Designing a minibinder for an electron transfer flavoprotein domain

An aspartate sits in a loop just ahead of a hydrophobic strand on the target, the electron transfer flavoprotein alpha subunit C-terminal domain-containing protein from Micrococcales. All structures and binding effects here are computed predictions, not measurements.

Target sequence: MLERVPHASDGRPSLADATIVVAGGRGLEGDLSPVRALADALGGAVGATRDIVEEGWIGHETMVGQTGTMIAPRLYVGAGISGAPHHRLGMQAAEVIVAINLDADAPIMEIADVAIVGDAAAVLTQVVDALAARRAH

Starting binder: LSEEEMEIPKLILSALGVSIEEFEKKVEEAEEEEEEEWVVLEFPAKLGGRWRTIRMRIRKDPRRRRQ

Co-folded model of the target and the binder:
């Protein structure tokens, strides 16, 4: 019986070098599956806020921000992230910033190029489904 | 990456059922009304099996982010 832990060599780019980062925050309420699904669909890396890493929802290697990994991807997608100053400093250099949050006034929404006020998990799931449909011939 | 992948914000709009034609009309209206950096949209989208009203704003030129 051989088990491989895909997370250690899971086929995703490293967070620091990724062209695309899909990040999750507290607004996902502990379910990061939509974040992982979109990252896989786009060939990107998974990111996270400090507070959910400290809660144990996801590993420390995913932490974005001054207290984690500083990133400059071409695309950053933030789901359920309010945008603490340390987090924003770690990702604001992205070429395109998409932010999805129930709170229209969350600080990350101010720096986003596309700000979507809505349920982040549901929005991401719909995007993943649309990408799958688009790739079918 | 393809040109389509470099336009990921538009892919997201399309995935949420936003007509690109209606989006472009809103851009034209916003430019005529005001010199704004943003297009503001409200539209119905099916999320989690239910129709919801989604509010979004989209920076007209992503390369001209101003803080």
């Amino acid at each position: 019986m051989l088990e491989r832990v895909p997370h250690a060599s899971d086929g995703r780019p490293s967070l620091a070098d990724a062209t695309i980062v899909v990040a999750g925050g507290r607004g996902l309420e502990g379910d990061l599956s939509p974040v992982r699904a979109l990252a896989d669909a786009l060939g990107g890396a998974v990111g996270a806020t400090r507070d959910i890493v400290e809660e144990g929802w996801i590993g420390h290697e995913t932490m974005v921000g001054q207290t984690g990994t500083m990133i400059a991807p071409r695309l950053y997608v933030g789901a359920g992230i309010s945008g603490a100053p340390h987090h924003r400093l770690g990702m604001q250099a992205a070429e395109v910033i998409v932010a999805i949050n129930l709170d229209a006034d969350a600080p990350i929404m101010e720096i986003a190029d596309v700000a979507i006020v809505g349920d982040a998990a549901a929005v991401l799931t719909q995007v993943v489904d649309a990408l799958a449909a688009r790739r079918a011939h | 990456l393809s040109e389509e992948e470099m336009e990921i914000p538009k892919l997201i709009l399309s995935a949420l059922g936003v007509s690109i034609e209606e989006f472009e009309k809103k851009v034209e209206e916003a430019e005529e009304e005001e010199e704004e950096e943003w297009v503001v949209l409200e539209f119905p989208a099916k999320l989690g099996g239910r129709w919801r009203t989604i509010r979004m704003r989209i920076r007209k030129d992503p390369r001209r982010r101003r803080q």

The aspartate is D113. The binder's second strand pairs with that stretch of the target, R55, R57 and R59 making backbone hydrogen bonds to V117, A115 and D113. Its first helix lies across neighbouring hydrophobic side chains, and R65 in its tail reaches the target's loops. The binder has 67 residues, so higher numbers always belong to the target; lower ones are the binder's unless marked. Each candidate is made from the working design, the best so far, and replaces it only by improving on it.

Should I expect E4A/L11A/R59H to leave binding intact, or change it?

Result: Change it, for the worse in the prediction. In the starting design, helix residue E4 forms a salt bridge with R134, L11 rests against L131 and R134, and R59 pairs its charge with D113. The substitutions probably weaken these contacts, but the candidate cannot be placed reliably on the target.

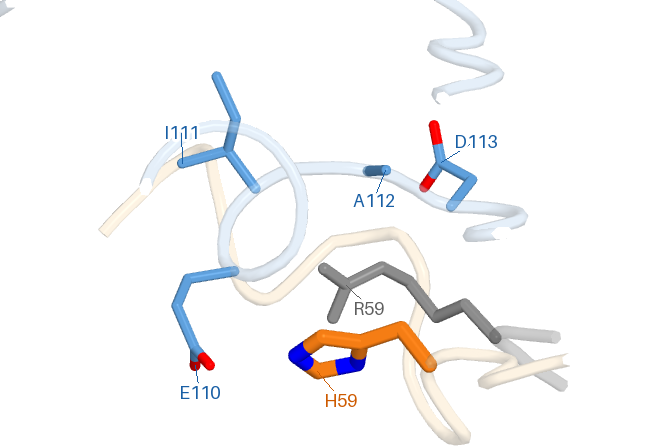
R59H beside target E110, I111, A112 and D113, with the old side chain gray, the new one orange and target residues blue. Only one of the repeated predictions is pictured each time, with dashes for its possible hydrogen bonds; the text counts only contacts that most of the models share.

Does A15I/W38Y/R59L leave binding unchanged?

Result: No, predicted binding goes down, and no trustworthy pose emerges. Helix residue A15 lies against V127, where isoleucine may be too bulky, and first-strand W38 rests on A112. Leucine at 59 cannot keep the salt bridge to D113. Any of these changes could be responsible.

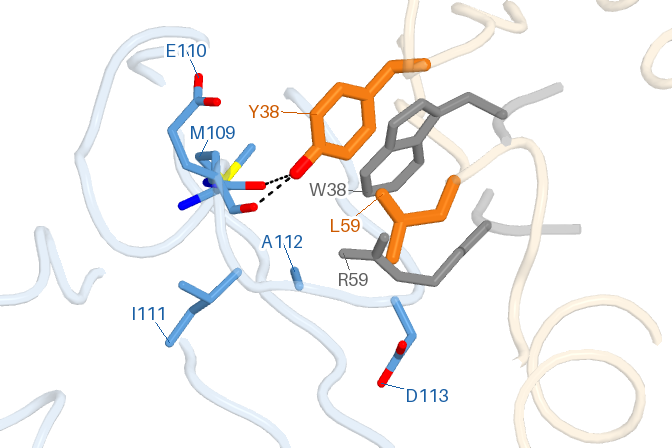
R59L and W38Y beside target M109 through D113.

Does binding survive W38M/K46L/R65I intact?

Result: Yes, about intact in the model. Methionine only grazes A112, and position 46 remains at the fringe of Q126. Isoleucine loses R65's salt bridge to D113 and its hydrogen bonds to the target's loops, but neighbouring R66 picks up the backbone of A94 and E95, which may compensate. The starting design stays.

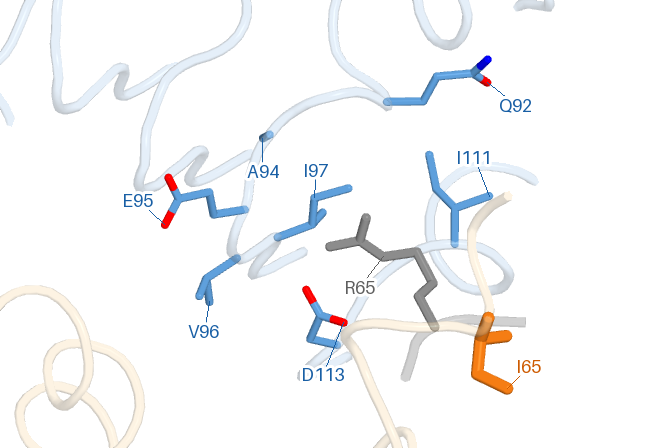
R65I with target Q92, A94 through I97, I111 and D113.

Is binding diminished in the E7R/I8V/R55T candidate?

Result: No; it is predicted to be enhanced, and this becomes the working design. R7 brushes target I20 and L42, where glutamate had no lasting contact, and V8 keeps isoleucine's contacts with target L42 and L75. E5 gains contact with V96, and P9 with V98. T55 retains the pairing with V117. Threonine's branched side chain favors strands and may steady this one, though its contribution is not isolated.

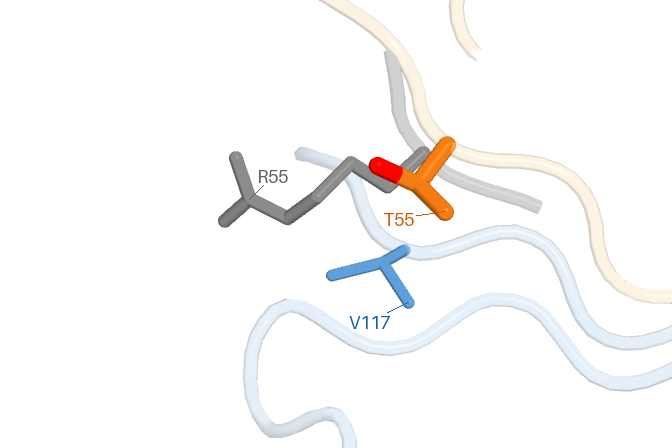
R55T beside target V117.

Should I expect R7H/L16Y to preserve binding, or change it?

Result: Change it, much for the worse in the prediction, leaving no dependable pose. R7 is peripheral, whereas helix residue L16 sits against Q126 on a target helix. A tyrosine ring may not fit between the helices.

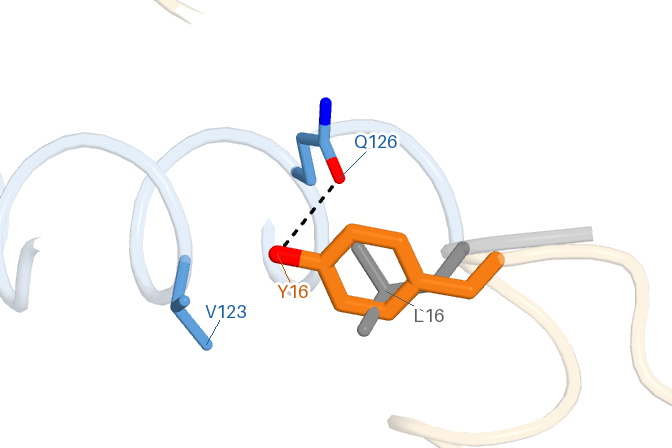
L16Y beside target V123 and Q126.

Does E5Q/P9A/L11A leave binding unchanged?

Result: Yes, computed binding is roughly unchanged, and the substitutions are not kept. Position 5 moves from V96 to D113, while E4 takes over at V96. The alanines give up P9's packing against V98 and V114 and L11's light touch on L131 and R134, suggesting that these helix contacts are dispensable.

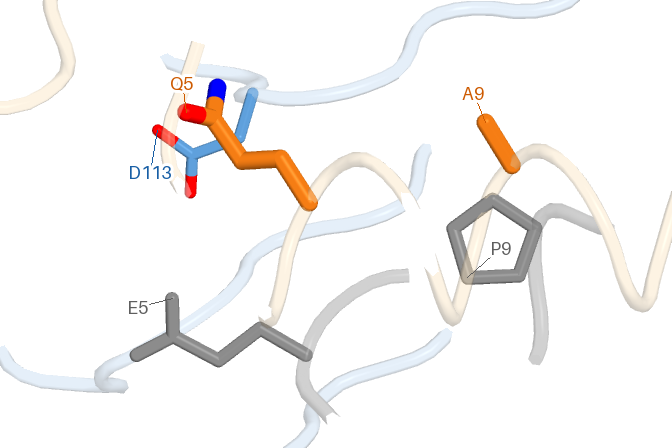
E5Q and P9A near target D113, with the old binder laid onto the new pose.

Does binding survive L16E/I58V intact?

Result: No, it is predicted to weaken greatly, and the binder's placement becomes uncertain. Glutamate puts a charge where leucine met Q126 in largely nonpolar surroundings, and valine shortens the strand side chain covering V114. Either could cost hydrophobic packing.

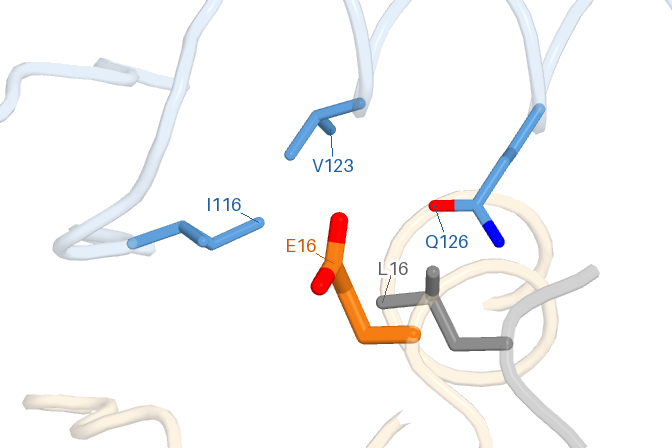
L16E beside target I116, V123 and Q126.

Is binding diminished in the E5Q/E32K/T53I candidate?

Result: No; modelled binding is enhanced, and all three substitutions join the working design. The contacts do not explain why. Position 5 lets go of V96, V8 and P9 lose some packing, and positions 32 and 53, in the second helix and second strand, have no lasting target contact before or after.

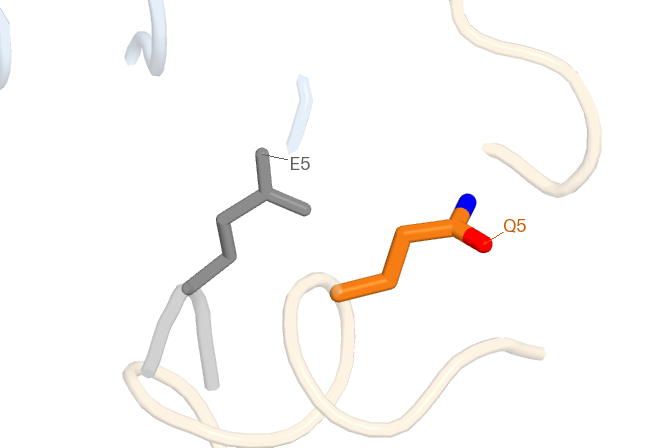
E5Q, with the old binder laid onto the new pose and no target residue close enough to draw.

Should I expect R7E/V39I/T55R to leave binding intact, or change it?

Result: Change it, for the worse according to the model. Positions 7 and 39 stay clear of the target, and either residue at 55 pairs with V117, so these contacts offer little explanation. The candidate does reverse two substitutions from an earlier gain, suggesting that R7, T55 or both are useful.

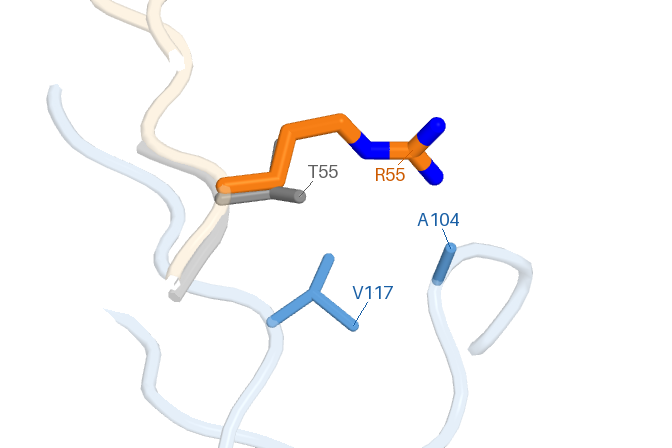
T55R beside target A104 and V117.

Does I54V/R57H/I58T leave binding unchanged?

Result: No, predicted binding falls sharply. In the working design, R57 pairs with A115 and hydrogen-bonds to the backbone of A104. Here the binder shifts: V54 takes over the pairing with A115, while H57 and T58 lose touch with the target. The strand appears to slip out of register, and P9, I12 and W38 lose packing too.

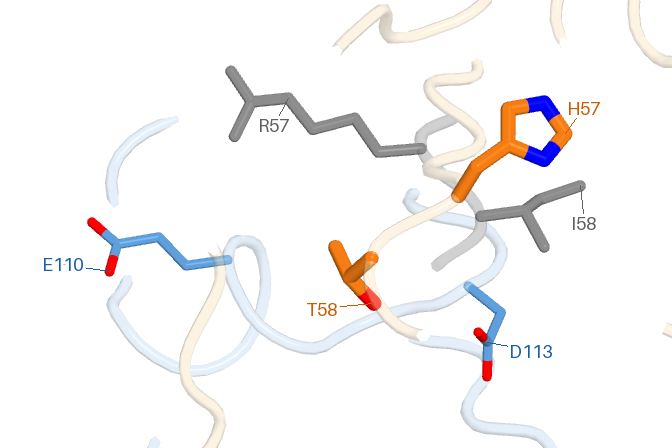
R57H and I58T near target E110 and D113, with the old binder laid onto the new pose.

Does binding survive L16Y/I58N intact?

Result: No, it weakens severely in the prediction, with no reliable pose. Tyrosine again replaces the leucine against Q126, adding to the suspicion of crowding. I58 only skims D113, but asparagine is polar and a poor strand former, so it may also contribute.

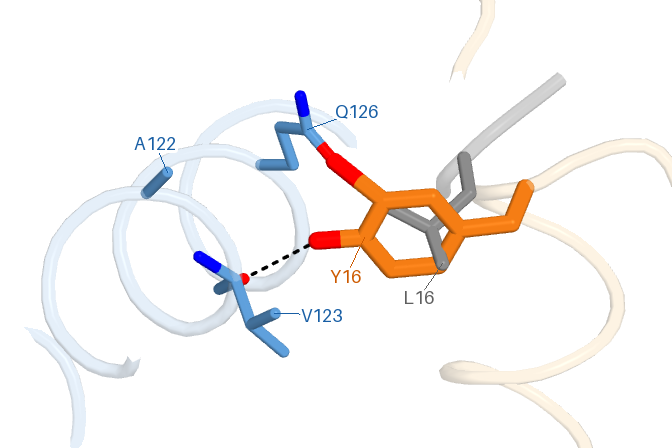
L16Y beside target A122, V123 and Q126.

Is binding diminished in the M56A/R57S/R65Q candidate?

Result: Yes, it is predicted to be greatly diminished. Alanine gives up M56's packing against V114 and I116. S57 keeps the backbone pairing with A115 but loses the bond to A104, and Q65 releases the loops and D113. Strand pairing alone seems insufficient without the surrounding side-chain contacts.

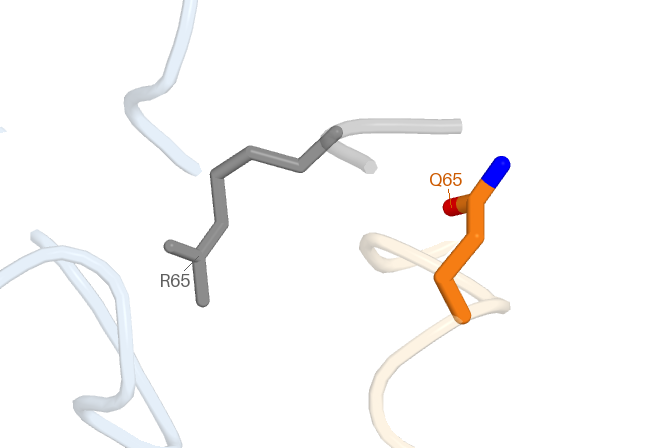
R65Q, with the old binder laid onto the new pose and no target residue near enough to show.

Should I expect L13A/I58L to preserve binding, or change it?

Result: Change it, for the better in the prediction, and both substitutions enter the working design. L58 settles against V114, where isoleucine only skimmed D113, and R66 gains a hydrogen bond to the backbone of Q92. Leucine branches farther from the backbone and may reach the valine more easily. Helix position 13 has no lasting target contact either way, though an indirect benefit from alanine remains possible.

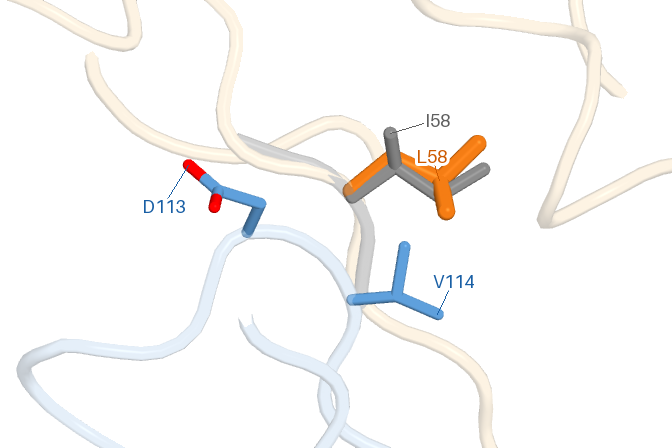
I58L beside target D113 and V114.

Does E4A/W38I/I54L leave binding unchanged?

Result: No, computed binding drops steeply. Position 4 stays off the target, and position 54 keeps its glancing contacts with I116 through G118 and V123. The visible loss is W38's broad ring against A112. That may matter, but the contacts hardly account for so large a drop.

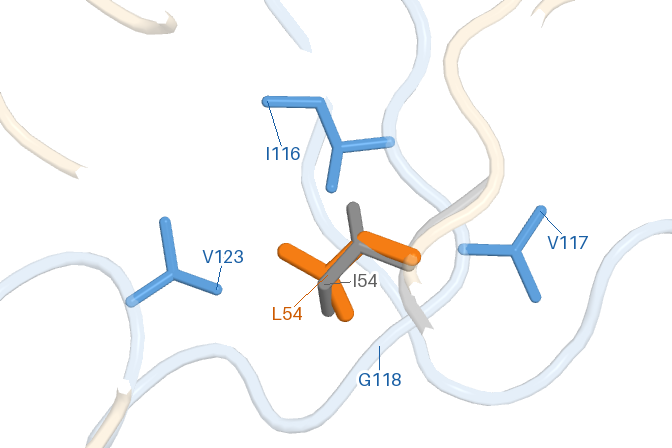
I54L beside target I116, V117, G118 and V123.

Does binding survive L47V/R57D/R65E intact?

Result: No, modelled binding is far weaker. First-strand L47 spans A122 and V123, while valine reaches only A122. D57 retains just the backbone pairing with A115, and E65 leaves the loops. Acids replacing arginines near the target's E110 and D113 plausibly turn attraction into repulsion.

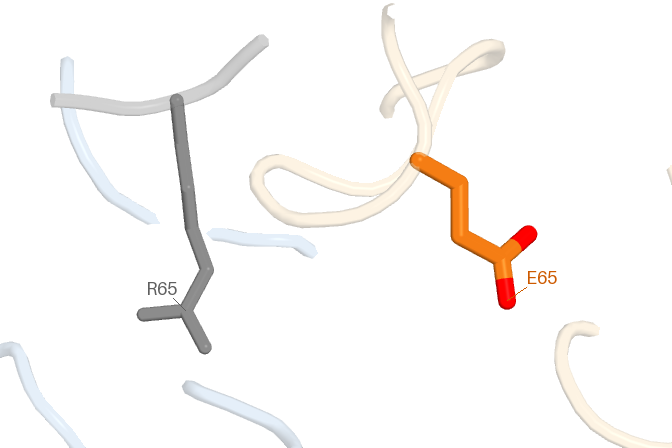
R65E, with the old binder laid onto the new pose and no target residue within drawing range.

Is binding diminished in the M56N/L58Y/R65K candidate?

Result: Yes, heavily diminished in the prediction, and the pose is unresolved. M56 and L58 normally cover I116 and V114, a surface for which asparagine may be too polar and tyrosine too large. Lysine preserves R65's charge but lacks the forked tip suited to bridging backbone oxygens.

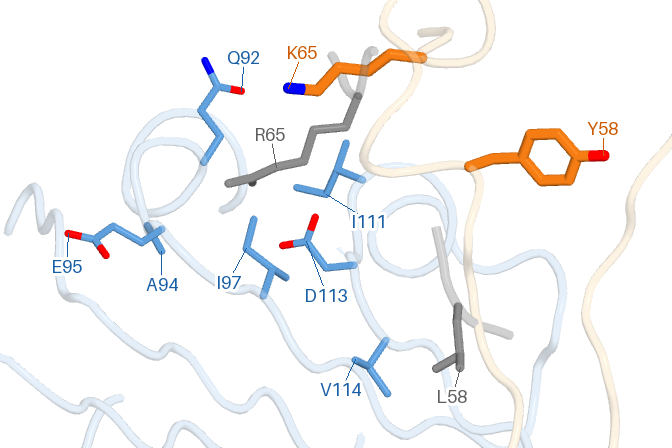
R65K and L58Y laid onto the earlier design's pose, with target Q92, A94, E95, I97, I111, D113 and V114.

Should I expect P9A/W38I to leave binding intact, or change it?

Result: Change it, with a predicted loss. Alanine loosens the contact with V114, and isoleucine no longer reaches A112. P9A appears in an earlier neutral candidate, whereas both candidates with W38I lose ground, so the isoleucine is the likelier cause.

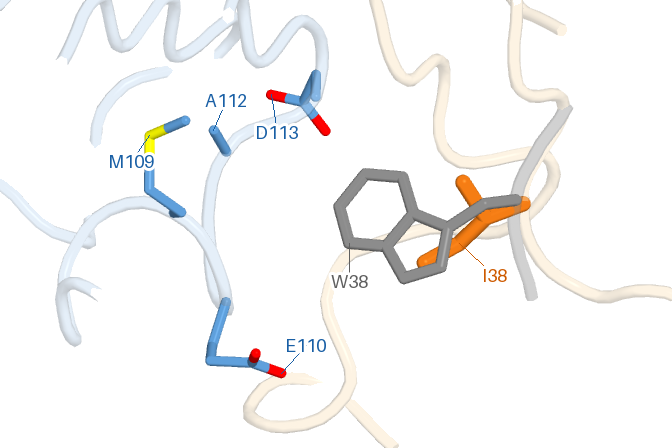
W38I beside target M109, E110, A112 and D113.

Does V8L/L47A/P62V leave binding unchanged?

Result: No, predicted binding goes far down, without a convincing pose. V8 and the loop residue P62 touch the target only lightly, while L47 covers A122 and V123. Removing that cover is a plausible cause, though added bulk at 8 or a looser loop could contribute.

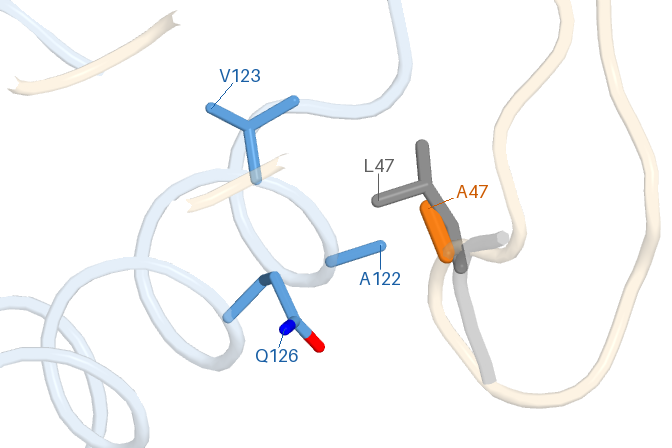
L47A laid onto the earlier design's pose, with target A122, V123 and Q126.

Does binding survive E31L/V39I intact?

Result: Yes, essentially intact in the model. Neither position, in the second helix and first strand respectively, holds a target contact before or after. R66 loses its grip on Q92 at little apparent cost. The substitutions are not kept.

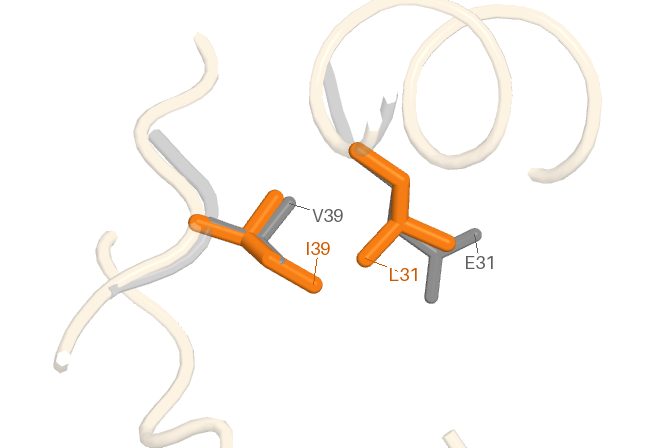
E31L and V39I, with no target residue close enough to draw.

The best design overall carries E5Q/E7R/I8V/L13A/E32K/T53I/R55T/I58L. It is predicted to bind far better than the starting design, and its interface is modelled with confidence.

Final binder: LSEEQMRVPKLIASALGVSIEEFEKKVEEAEKEEEEEWVVLEFPAKLGGRWRIITMRLRKDPRRRRQ

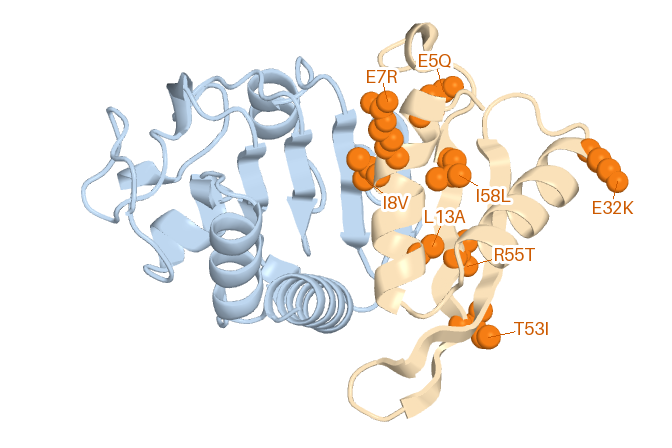
The final complex, with the target pale blue, the binder pale orange and side chains that differ from the start as orange spheres.

The predictions favor a binder strand whose positions 55, 57 and 59 pair with target V117, A115 and D113. Threonine appears to suit 55, while methionine at 56 and leucine at 58 cover I116 and V114. Arginines at 57, 59 and 65 offer hydrogen bonds to loop backbones and positive charge near D113, although R66 may be able to stand in for R65.

Around that strand, the models favor fitted nonpolar side chains: I12 on I116, a small A15 on V127, L16 against Q126, W38 on A112 and L47 across A122 and V123. Positions 9, 11, 31 and 46 look more forgiving.

The predictions argue against tyrosine or glutamate at 16, isoleucine at 38, shorter side chains at 47, small or polar ones at 56 and 58, and replacing the arginines at 57 and 59. Because every candidate combines substitutions, each of these preferences is an inference.